Editing a nanobody against a Sel1 repeat protein

The target was a Sel1 repeat family protein from Arundo donax, or possibly one domain of it.

Target sequence: MYNISLCYNFGEGLAHDPVRAKKWLQLAADCGHKKALYECGIKLCAAGDKVKSLTYLELATRRGETAAAHMRDVIIESLSVANAQRALSDADKWKPRALHPRR

Starting nanobody, numbered sequentially along the chain: QVQLVESGGGLVQAGGSLRLSCAASGRSISDYTMAWFRQAPGKEREFVAAVNSGGSTDYADSVKGRFTISRDNAKNTVFLQMNSLKPEDTAVYYCAASLRRRLSRETPSYHYWGQGTQVTVSS

Predicted complex (target, then binder):
Amino acid sequence: MYNISLCYNFGEGLAHDPVRAKKWLQLAADCGHKKALYECGIKLCAAGDKVKSLTYLELATRRGETAAAHMRDVIIESLSVANAQRALSDADKWKPRALHPRR
Amino acid sequence: QVQLVESGGGLVQAGGSLRLSCAASGRSISDYTMAWFRQAPGKEREFVAAVNSGGSTDYADSVKGRFTISRDNAKNTVFLQMNSLKPEDTAVYYCAASLRRRLSRETPSYHYWGQGTQVTVSS
């Protein structure tokens, strides 16, 4: 899923498809892929949703994406205590999506 | 926004006691989970003790019954009372803080770290 997202986002010629790249990236993040969680966190921050960004960056950091930790800590500094605590509580409640739709 | 400075380390004989302090600045620690970690030479940083904002505590098995974590929110300070010290307790001790309310033993769950204070226990 994440590698498919990269192929559509950075492919040359006919393979380049940013819309499909975004779809596969989100699906990989929903399944708990640490690099996908990190990329989603970056995109949410750029879009101005720092609370949801913090949730994704915290999840990525917990799953071993050490590159996410610095950005996570910067975002914590920019949020109120209440909003940061809400984002971290959302990370505690978060569960990866199962890809077995018939079960 | 939160800065942490540890103090109270030093050289002590086995069986002795030390009290470490962690002075916080920038924000009140009243909303934070506070923890102590330690790192011996050549080893990974390991969990020692934590206390959340509600006063619940957790201790590593190796220190339970000997070490006590406490917090003084009015002084913005966290303490680690270390009794019955052993040479195996020799390490740099780090104070850490998190806005996560759930206690955690894992270093990635902590967002702020001090510079550390050396504790050396001689046999």

All the structures and effects reported here came from computer prediction, with nothing measured.

1. The first mutant carried P108Q and H111K, and its predicted affinity was far lower than that of the starting design, which remained the incumbent. Both edits were in CDR3. Pro108 had made a backbone hydrogen bond to target Arg72, while His111 lay against target Arg72, Ile76 and Leu88. The mutant could not be placed reliably. Losing proline's rigidity may have hurt, as may putting a flexible, charged lysine beside an arginine.

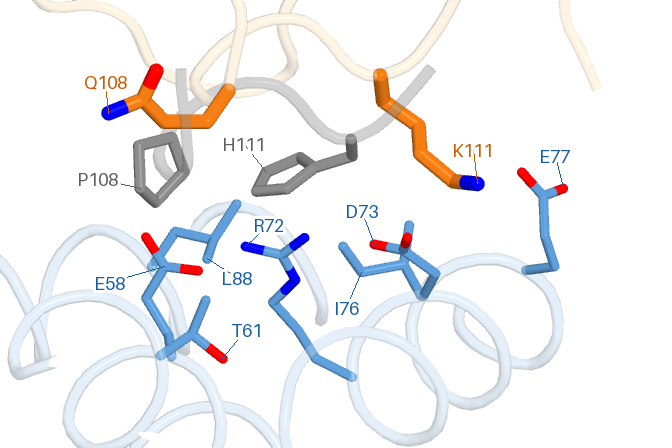
P108Q and H111K near target Arg72, Ile76 and Leu88, with old side chains in gray, new ones in orange and target residues in blue. Only one of the repeated predictions is pictured each time, with dashes for its possible hydrogen bonds; the text counts only contacts that most of the models share.

2. R27K with H111W had a strongly negative predicted effect. Arg27, in CDR1, had only grazed target Glu77, Leu79 and Val81, and lysine preserved its charge. Tryptophan put a much larger ring where His111 had fitted against the target's helices. Crowding was a plausible cause, but with no dependable binding geometry, neither edit could be singled out.

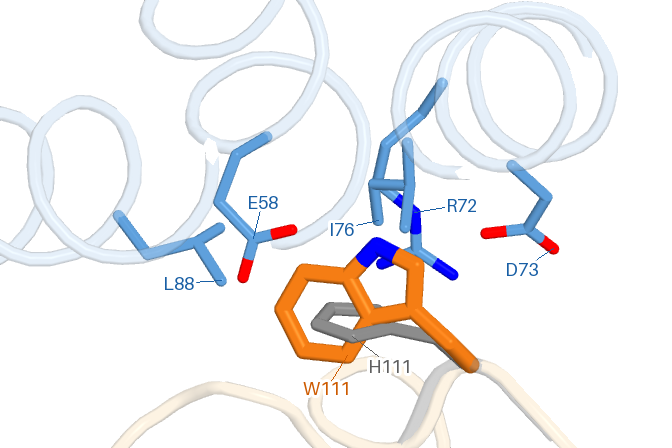
H111W laid onto the earlier design's pose, with target Arg72, Ile76 and Leu88.

3. R100S and R102K, both in CDR3, gave higher predicted affinity, and this mutant became the incumbent. Arg100 had formed a salt bridge with target Asp92 while pressing against the similarly charged target Arg62. Ser100 reached Asp92 with a neutral hydrogen bond instead. Lys102 kept the contact Arg102 had with Asp92, although it sat near Arg62 itself, and binder Arg101 lost its hydrogen bond to target Gln85. Relief of crowding and repulsion at position 100 may have outweighed the lost bonds, but the edits were not tested separately.

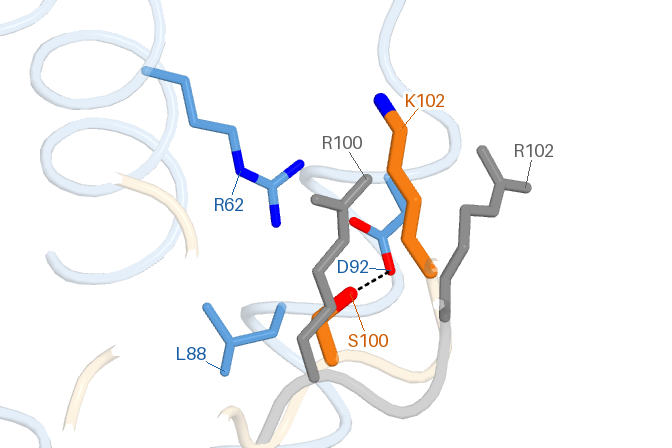
R100S and R102K beside target Arg62, Leu88 and Asp92.

4. Predicted affinity fell sharply with R101N and H111Y, so the incumbent stayed. Binder Arg101 now only brushed target Asp92, whereas His111 hydrogen-bonded to target Glu58 as well as touching Arg72, Ile76 and Leu88. The mutant's placement was uncertain. Tyrosine is longer than histidine and lacks its ring nitrogens, so it may have been unable to serve both the polar and the nonpolar partners. Removing the charge at 101 could also have mattered.

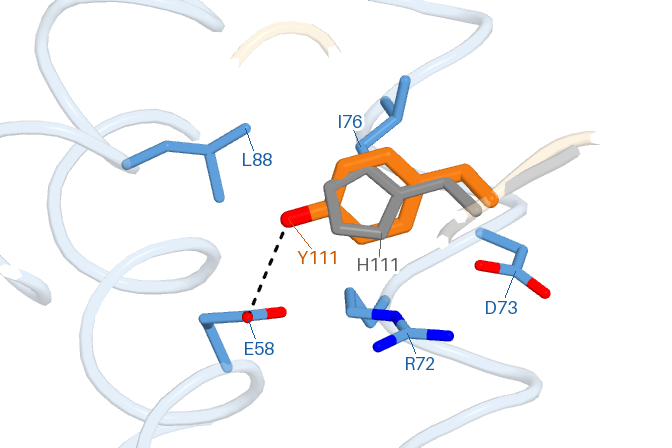
H111Y among target Glu58, Arg72, Ile76 and Leu88.

5. For S100L with Y112F, the predicted effect was negative. Both edits removed a CDR3 hydroxyl: that of Ser100 had bonded to target Asp92, and that of Tyr112 to target Glu77. The nanobody settled into a different pose, with Leu100 against target Ile76 and Glu77 and Phe112 against target Val81 and Gln85. The hydrogen bonds may have helped fix the original orientation, and the new packing apparently did not make up for them.

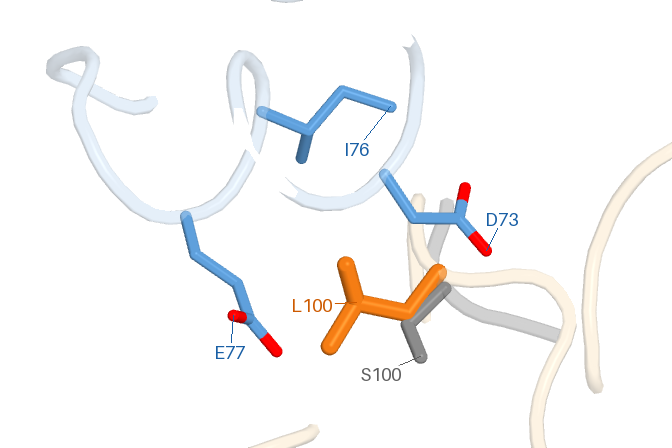
S100L near target Asp73, Ile76 and Glu77, with the old binder laid onto the new pose.

6. The mutant with S100N and Y112W also had lower predicted affinity than the incumbent. Here both hydrogen bonds survived. Asn100 bonded to target Asp92 and touched Leu88, while Trp112 bonded to target Glu77 and touched Ile76. Binder Lys102 no longer sat near target Arg62, but binder Leu99 lost its contact with target Gln85. Keeping the donors was evidently not enough, perhaps because the larger side chains shifted the loop.

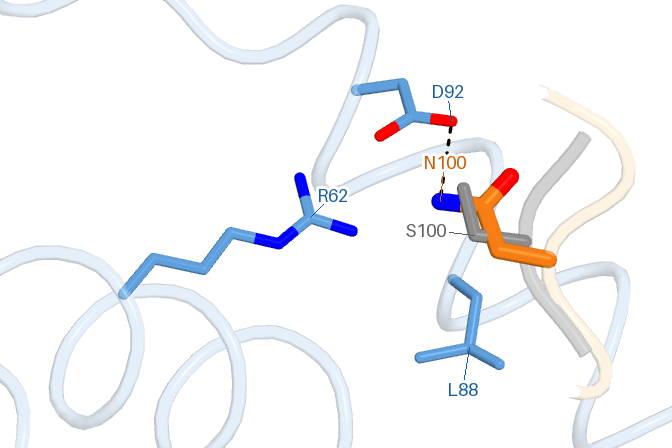
S100N with target Arg62, Leu88 and Asp92.

7. Combining R27E and L99T produced a large negative predicted effect. In the incumbent, Arg27 rested on target Val81, and Leu99 of CDR3 on target Gln85. No convincing complex emerged for the mutant. Glutamate reversed the charge on a side of the binder facing the acidic target Glu77, and threonine offered a shorter, more polar surface than leucine. Either could have weakened the fit along this stretch.

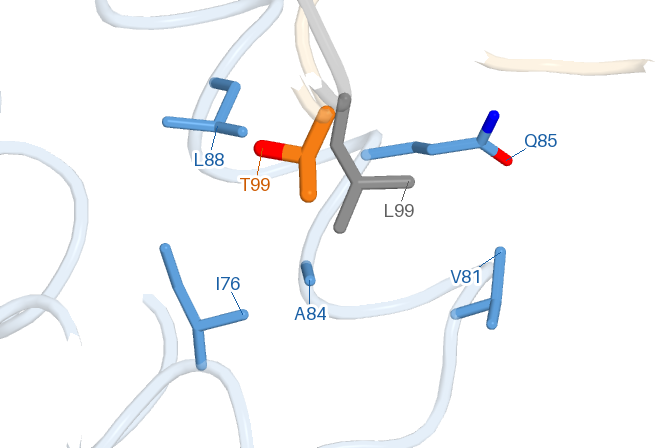
L99T laid onto the earlier design's pose, near target Ile76, Gln85 and Leu88.

8. With R27L and K102R, predicted affinity was much lower, and the nanobody had no well-defined position. Leucine might have seemed a natural partner for target Val81, but it lacked the reach and charge of Arg27. K102R restored the starting residue where Lys102 had touched target Asp92 near Arg62. Since Arg102 had been compatible with the starting pose, suspicion leaned toward R27L, without proof.

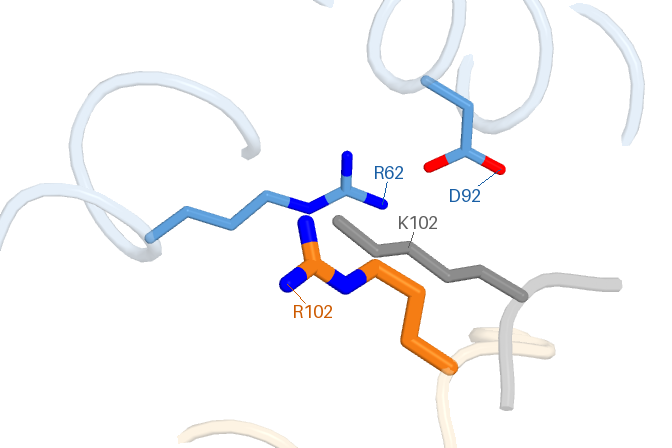
K102R beside target Arg62 and Asp92.

9. S109K and Y110D, neighbors in CDR3, were strongly negative in their predicted effect. Ser109 had made only glancing contact with target Glu58 and Arg62, and Tyr110 with target Arg72. Those slight contacts did not explain why the mutant lacked a reliable pose. Lysine might have been repelled by Arg62, or the ring of Tyr110 might have been supporting the loop's own shape.

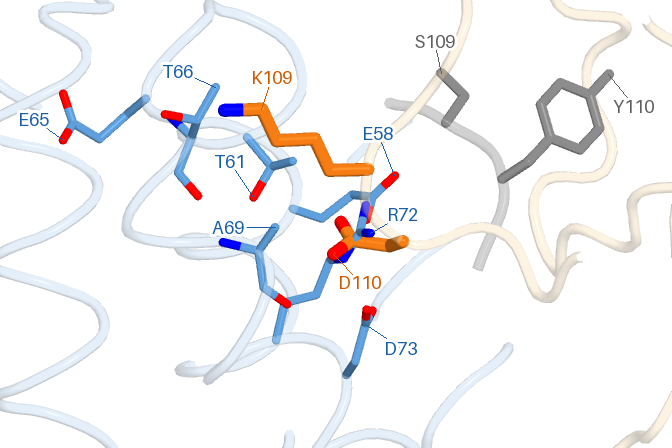
S109K and Y110D laid onto the earlier design's pose, with target Glu58, Thr61 and Arg72.

10. R27D plus S100V left predicted affinity far below the incumbent's. Aspartate replaced the long, positive Arg27, which had leaned on target Val81, with a short acid. Valine, though fairly small, had no hydroxyl to continue the bond from Ser100 to target Asp92. The complex could not be modelled with confidence, and both edits offered reasonable explanations.

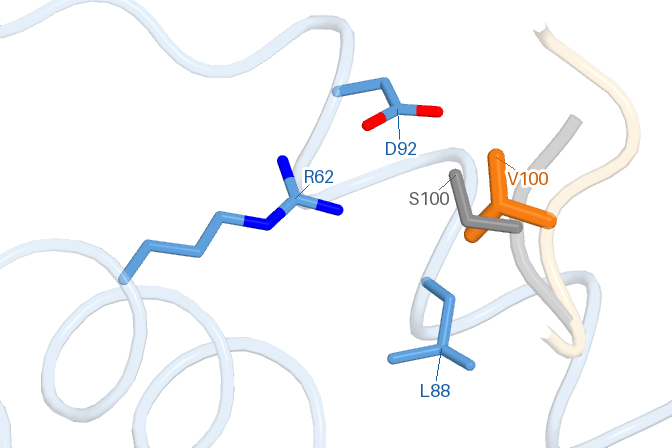
S100V near target Arg62, Leu88 and Asp92.

11. The predicted effect of D31F with H111V was heavily negative, and no trustworthy pose was found. Asp31, in CDR1, had bonded to target Gln85 through its backbone, which phenylalanine could do in principle, though with much more bulk. Valine could neither reproduce the bond from His111 to target Glu58 nor offer a flat ring to target Arg72, Ile76 and Leu88. Smaller and larger replacements for His111 had now both fared poorly, always alongside another edit.

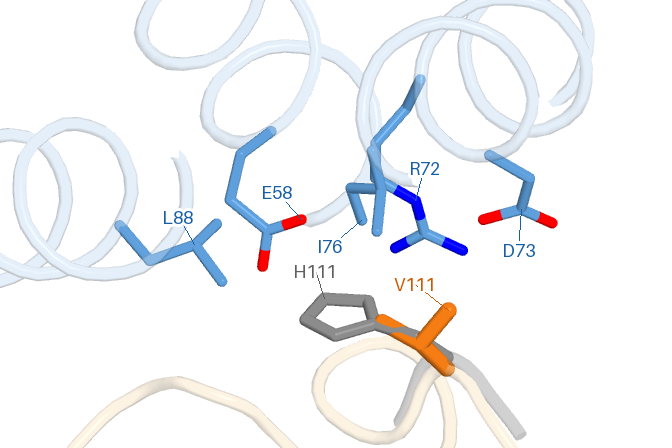
H111V with target Glu58, Arg72, Ile76 and Leu88.

12. A mutant bearing L99F and R101H showed a steep drop in predicted affinity. Its orientation on the target was unresolved. Phenylalanine kept position 99 hydrophobic, but its rigid ring may not have fitted where leucine met target Gln85. Histidine removed most of the positive charge at 101, whose faint contact with target Asp92 gave little reason to expect such a loss.

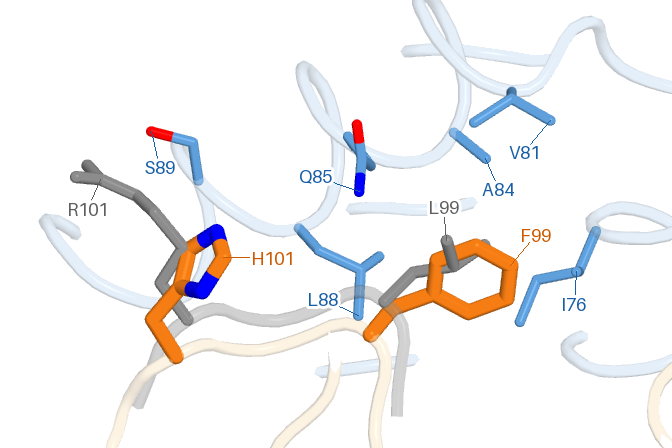
L99F and R101H near target Val81, Gln85 and Leu88.

13. L99P together with S100D had a very negative predicted effect and gave no credible docking. Proline restricted the backbone and removed its amide hydrogen where Leu99 had lain against target Gln85. Aspartate put a negative charge where Ser100 had bonded to target Asp92, probably exchanging attraction for repulsion. Either change could have disturbed this part of CDR3.

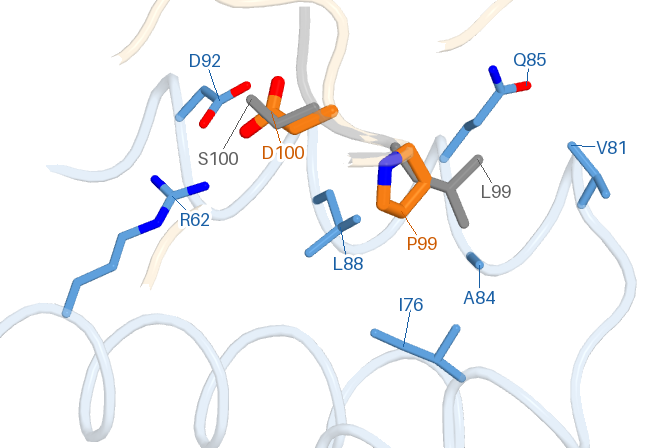
L99P and S100D laid onto the earlier design's pose, with target Gln85, Leu88 and Asp92.

14. Predicted affinity was far lower for D31S with S100R. Ser31 kept the backbone bond that Asp31 had made to target Gln85. Arg100 traded serine's hydrogen bond for the original salt bridge to target Asp92, and again pressed against target Arg62. Binder Arg101 regained its bond and packing with Gln85, and Lys102 was no longer close to Arg62. The richer contacts brought no advantage, which suggested that arginine at 100 was costly, although D31S could have contributed.

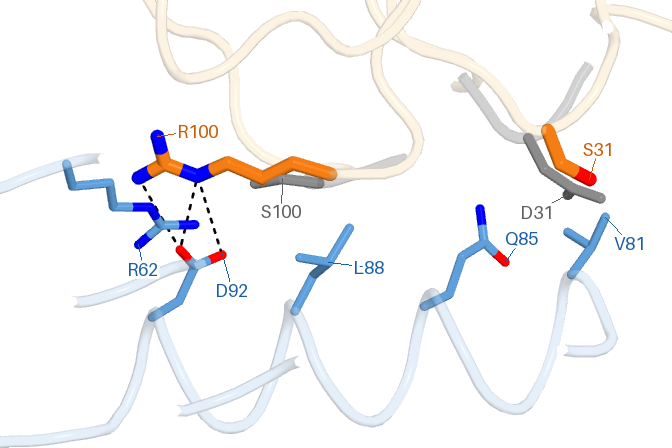
S100R and D31S with target Arg62, Gln85 and Asp92.

15. P108I and Y112I lowered predicted affinity by a wide margin. Ile108 preserved proline's contact with target Thr61 and its backbone bond to target Arg72, and also reached target Ala69. Ile112, however, made no lasting contact where tyrosine had bonded to target Glu77. Binder Gln1 lost its backbone bond to Glu77 too, and His111 let go of target Glu58 and Arg72. The damage seemed to center on the end of CDR3 around position 112, though a loop loosened by losing proline was also possible.

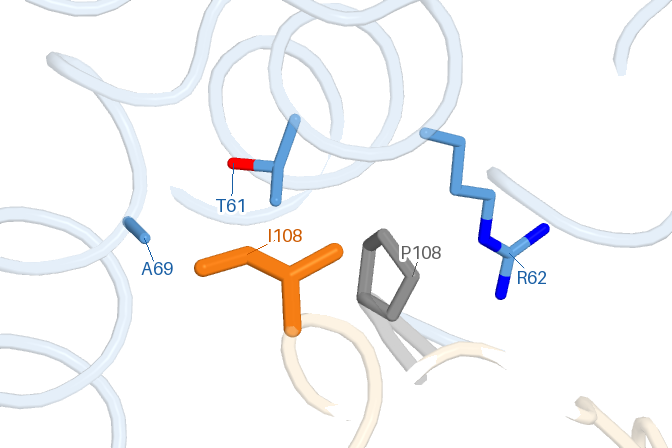
P108I beside target Thr61, Arg62 and Ala69.

16. For L99E with Y110A, the predicted effect was again strongly negative, with no settled binding mode. Glutamate brought a charge to the spot where Leu99 met target Gln85, close to hydrophobic target side chains. Alanine stripped away the ring of Tyr110, which had only skimmed target Arg72. As in mutant 9, a structural role for that ring was conceivable but unproven.

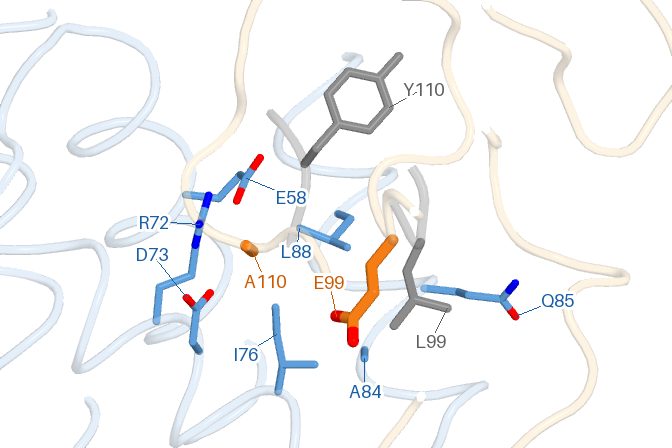
L99E and Y110A laid onto the earlier design's pose, near target Arg72, Ile76, Gln85 and Leu88.

17. K102H and S109D resulted in much lower predicted affinity, and the mutant could not be positioned with any certainty. Histidine was shorter and less charged than Lys102, so it may have been a poorer partner for target Asp92. Ser109 had lightly touched both target Glu58 and Arg62. With opposite charges so close, an aspartate there risked repulsion from one, just as lysine had from the other.

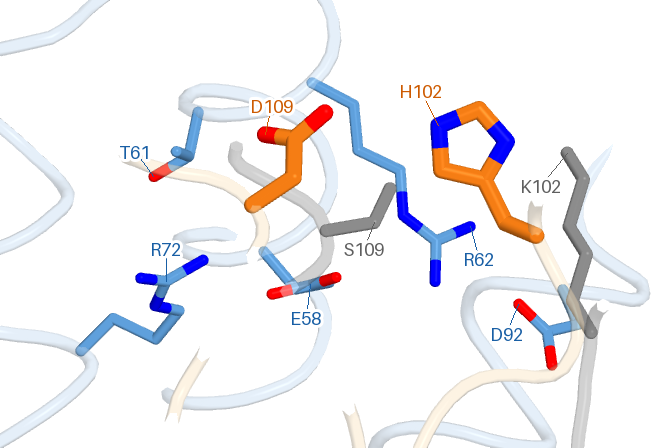
S109D and K102H with target Glu58, Arg62 and Asp92.

18. D31N with S109Y had a positive predicted effect, and this mutant took over as the incumbent. Asn31 retained the backbone bond to target Gln85 while dropping aspartate's charge. Tyr109 lay against target Arg62, which serine had hardly reached, and binder Leu99 gained contact with target Ile76. An uncharged aromatic ring can pair well with arginine without repelling nearby Glu58. That made Tyr109 an appealing explanation, but the credit belonged to the pair.

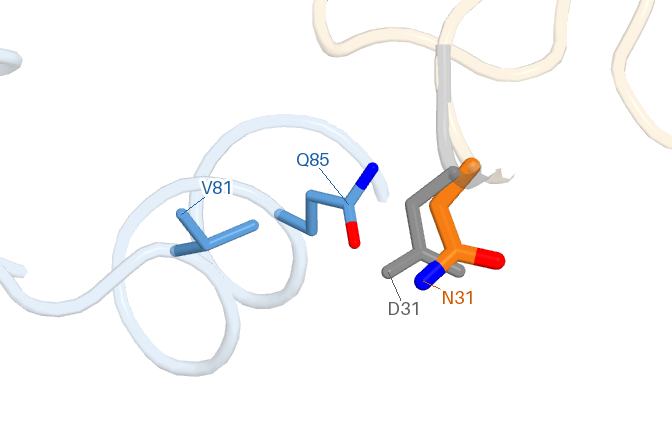
D31N beside target Val81 and Gln85.

19. R27I and S100R, made on the new incumbent, gave far lower predicted affinity and were not kept. Isoleucine replaced the arginine resting on target Val81, and arginine replaced the serine bonded to target Asp92. No reliable pose came out. The result agreed with the earlier losses at both positions, including the suspected conflict between Arg100 and target Arg62, but could not separate them.

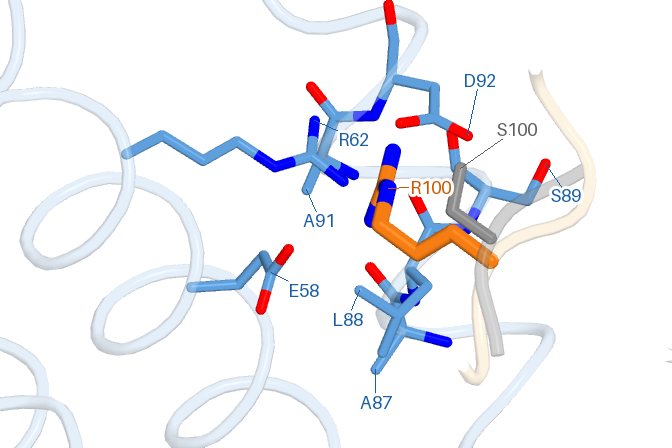
S100R laid onto the earlier design's pose, with target Arg62, Leu88 and Asp92.

The best design overall was mutant 18, which carried D31N, R100S, R102K and S109Y. Its predicted affinity was far higher than the starting nanobody's, although the modelled interface was only moderately certain.

Final sequence: QVQLVESGGGLVQAGGSLRLSCAASGRSISNYTMAWFRQAPGKEREFVAAVNSGGSTDYADSVKGRFTISRDNAKNTVFLQMNSLKPEDTAVYYCAASLSRKLSRETPYYHYWGQGTQVTVSS

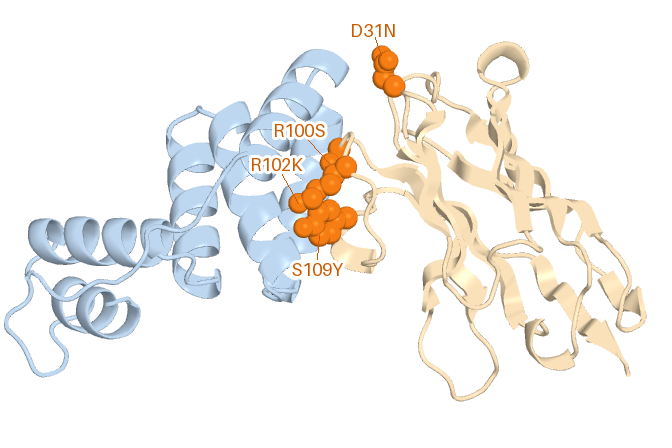
The whole final complex, with the target in pale blue, the binder in pale orange and side chains that differ from the start as orange spheres.

The predictions favored a binder that met this largely helical surface mainly through CDR3. They favored a compact polar ring, His111, bonding to target Glu58 while touching Arg72, Ile76 and Leu88, and an aliphatic Leu99 against target Ile76 and Gln85. Target Glu77 was best served by the hydroxyl of Tyr112, with help from the backbone of framework Gln1. Pro108 sat against target Thr61 and bonded through its backbone to Arg72. Around target Asp92 and Arg62, the preferred combination was a small neutral donor at 100, lysine at 102 and tyrosine at 109. In CDR1, Arg27 covered target Val81 and Asn31 offered its backbone to target Gln85.

The predictions disfavored bulky, hydrophobic or charged residues at 100, either charge at 109, and loss of the hydrogen bond donor at 112. Every mutant that replaced Arg27, Leu99 or His111 fared much worse, as did those altering Pro108 or the lightly engaged Arg101 and Tyr110. Since all edits came in pairs, these preferences were inferences from recurring patterns, and no single residue's contribution was established.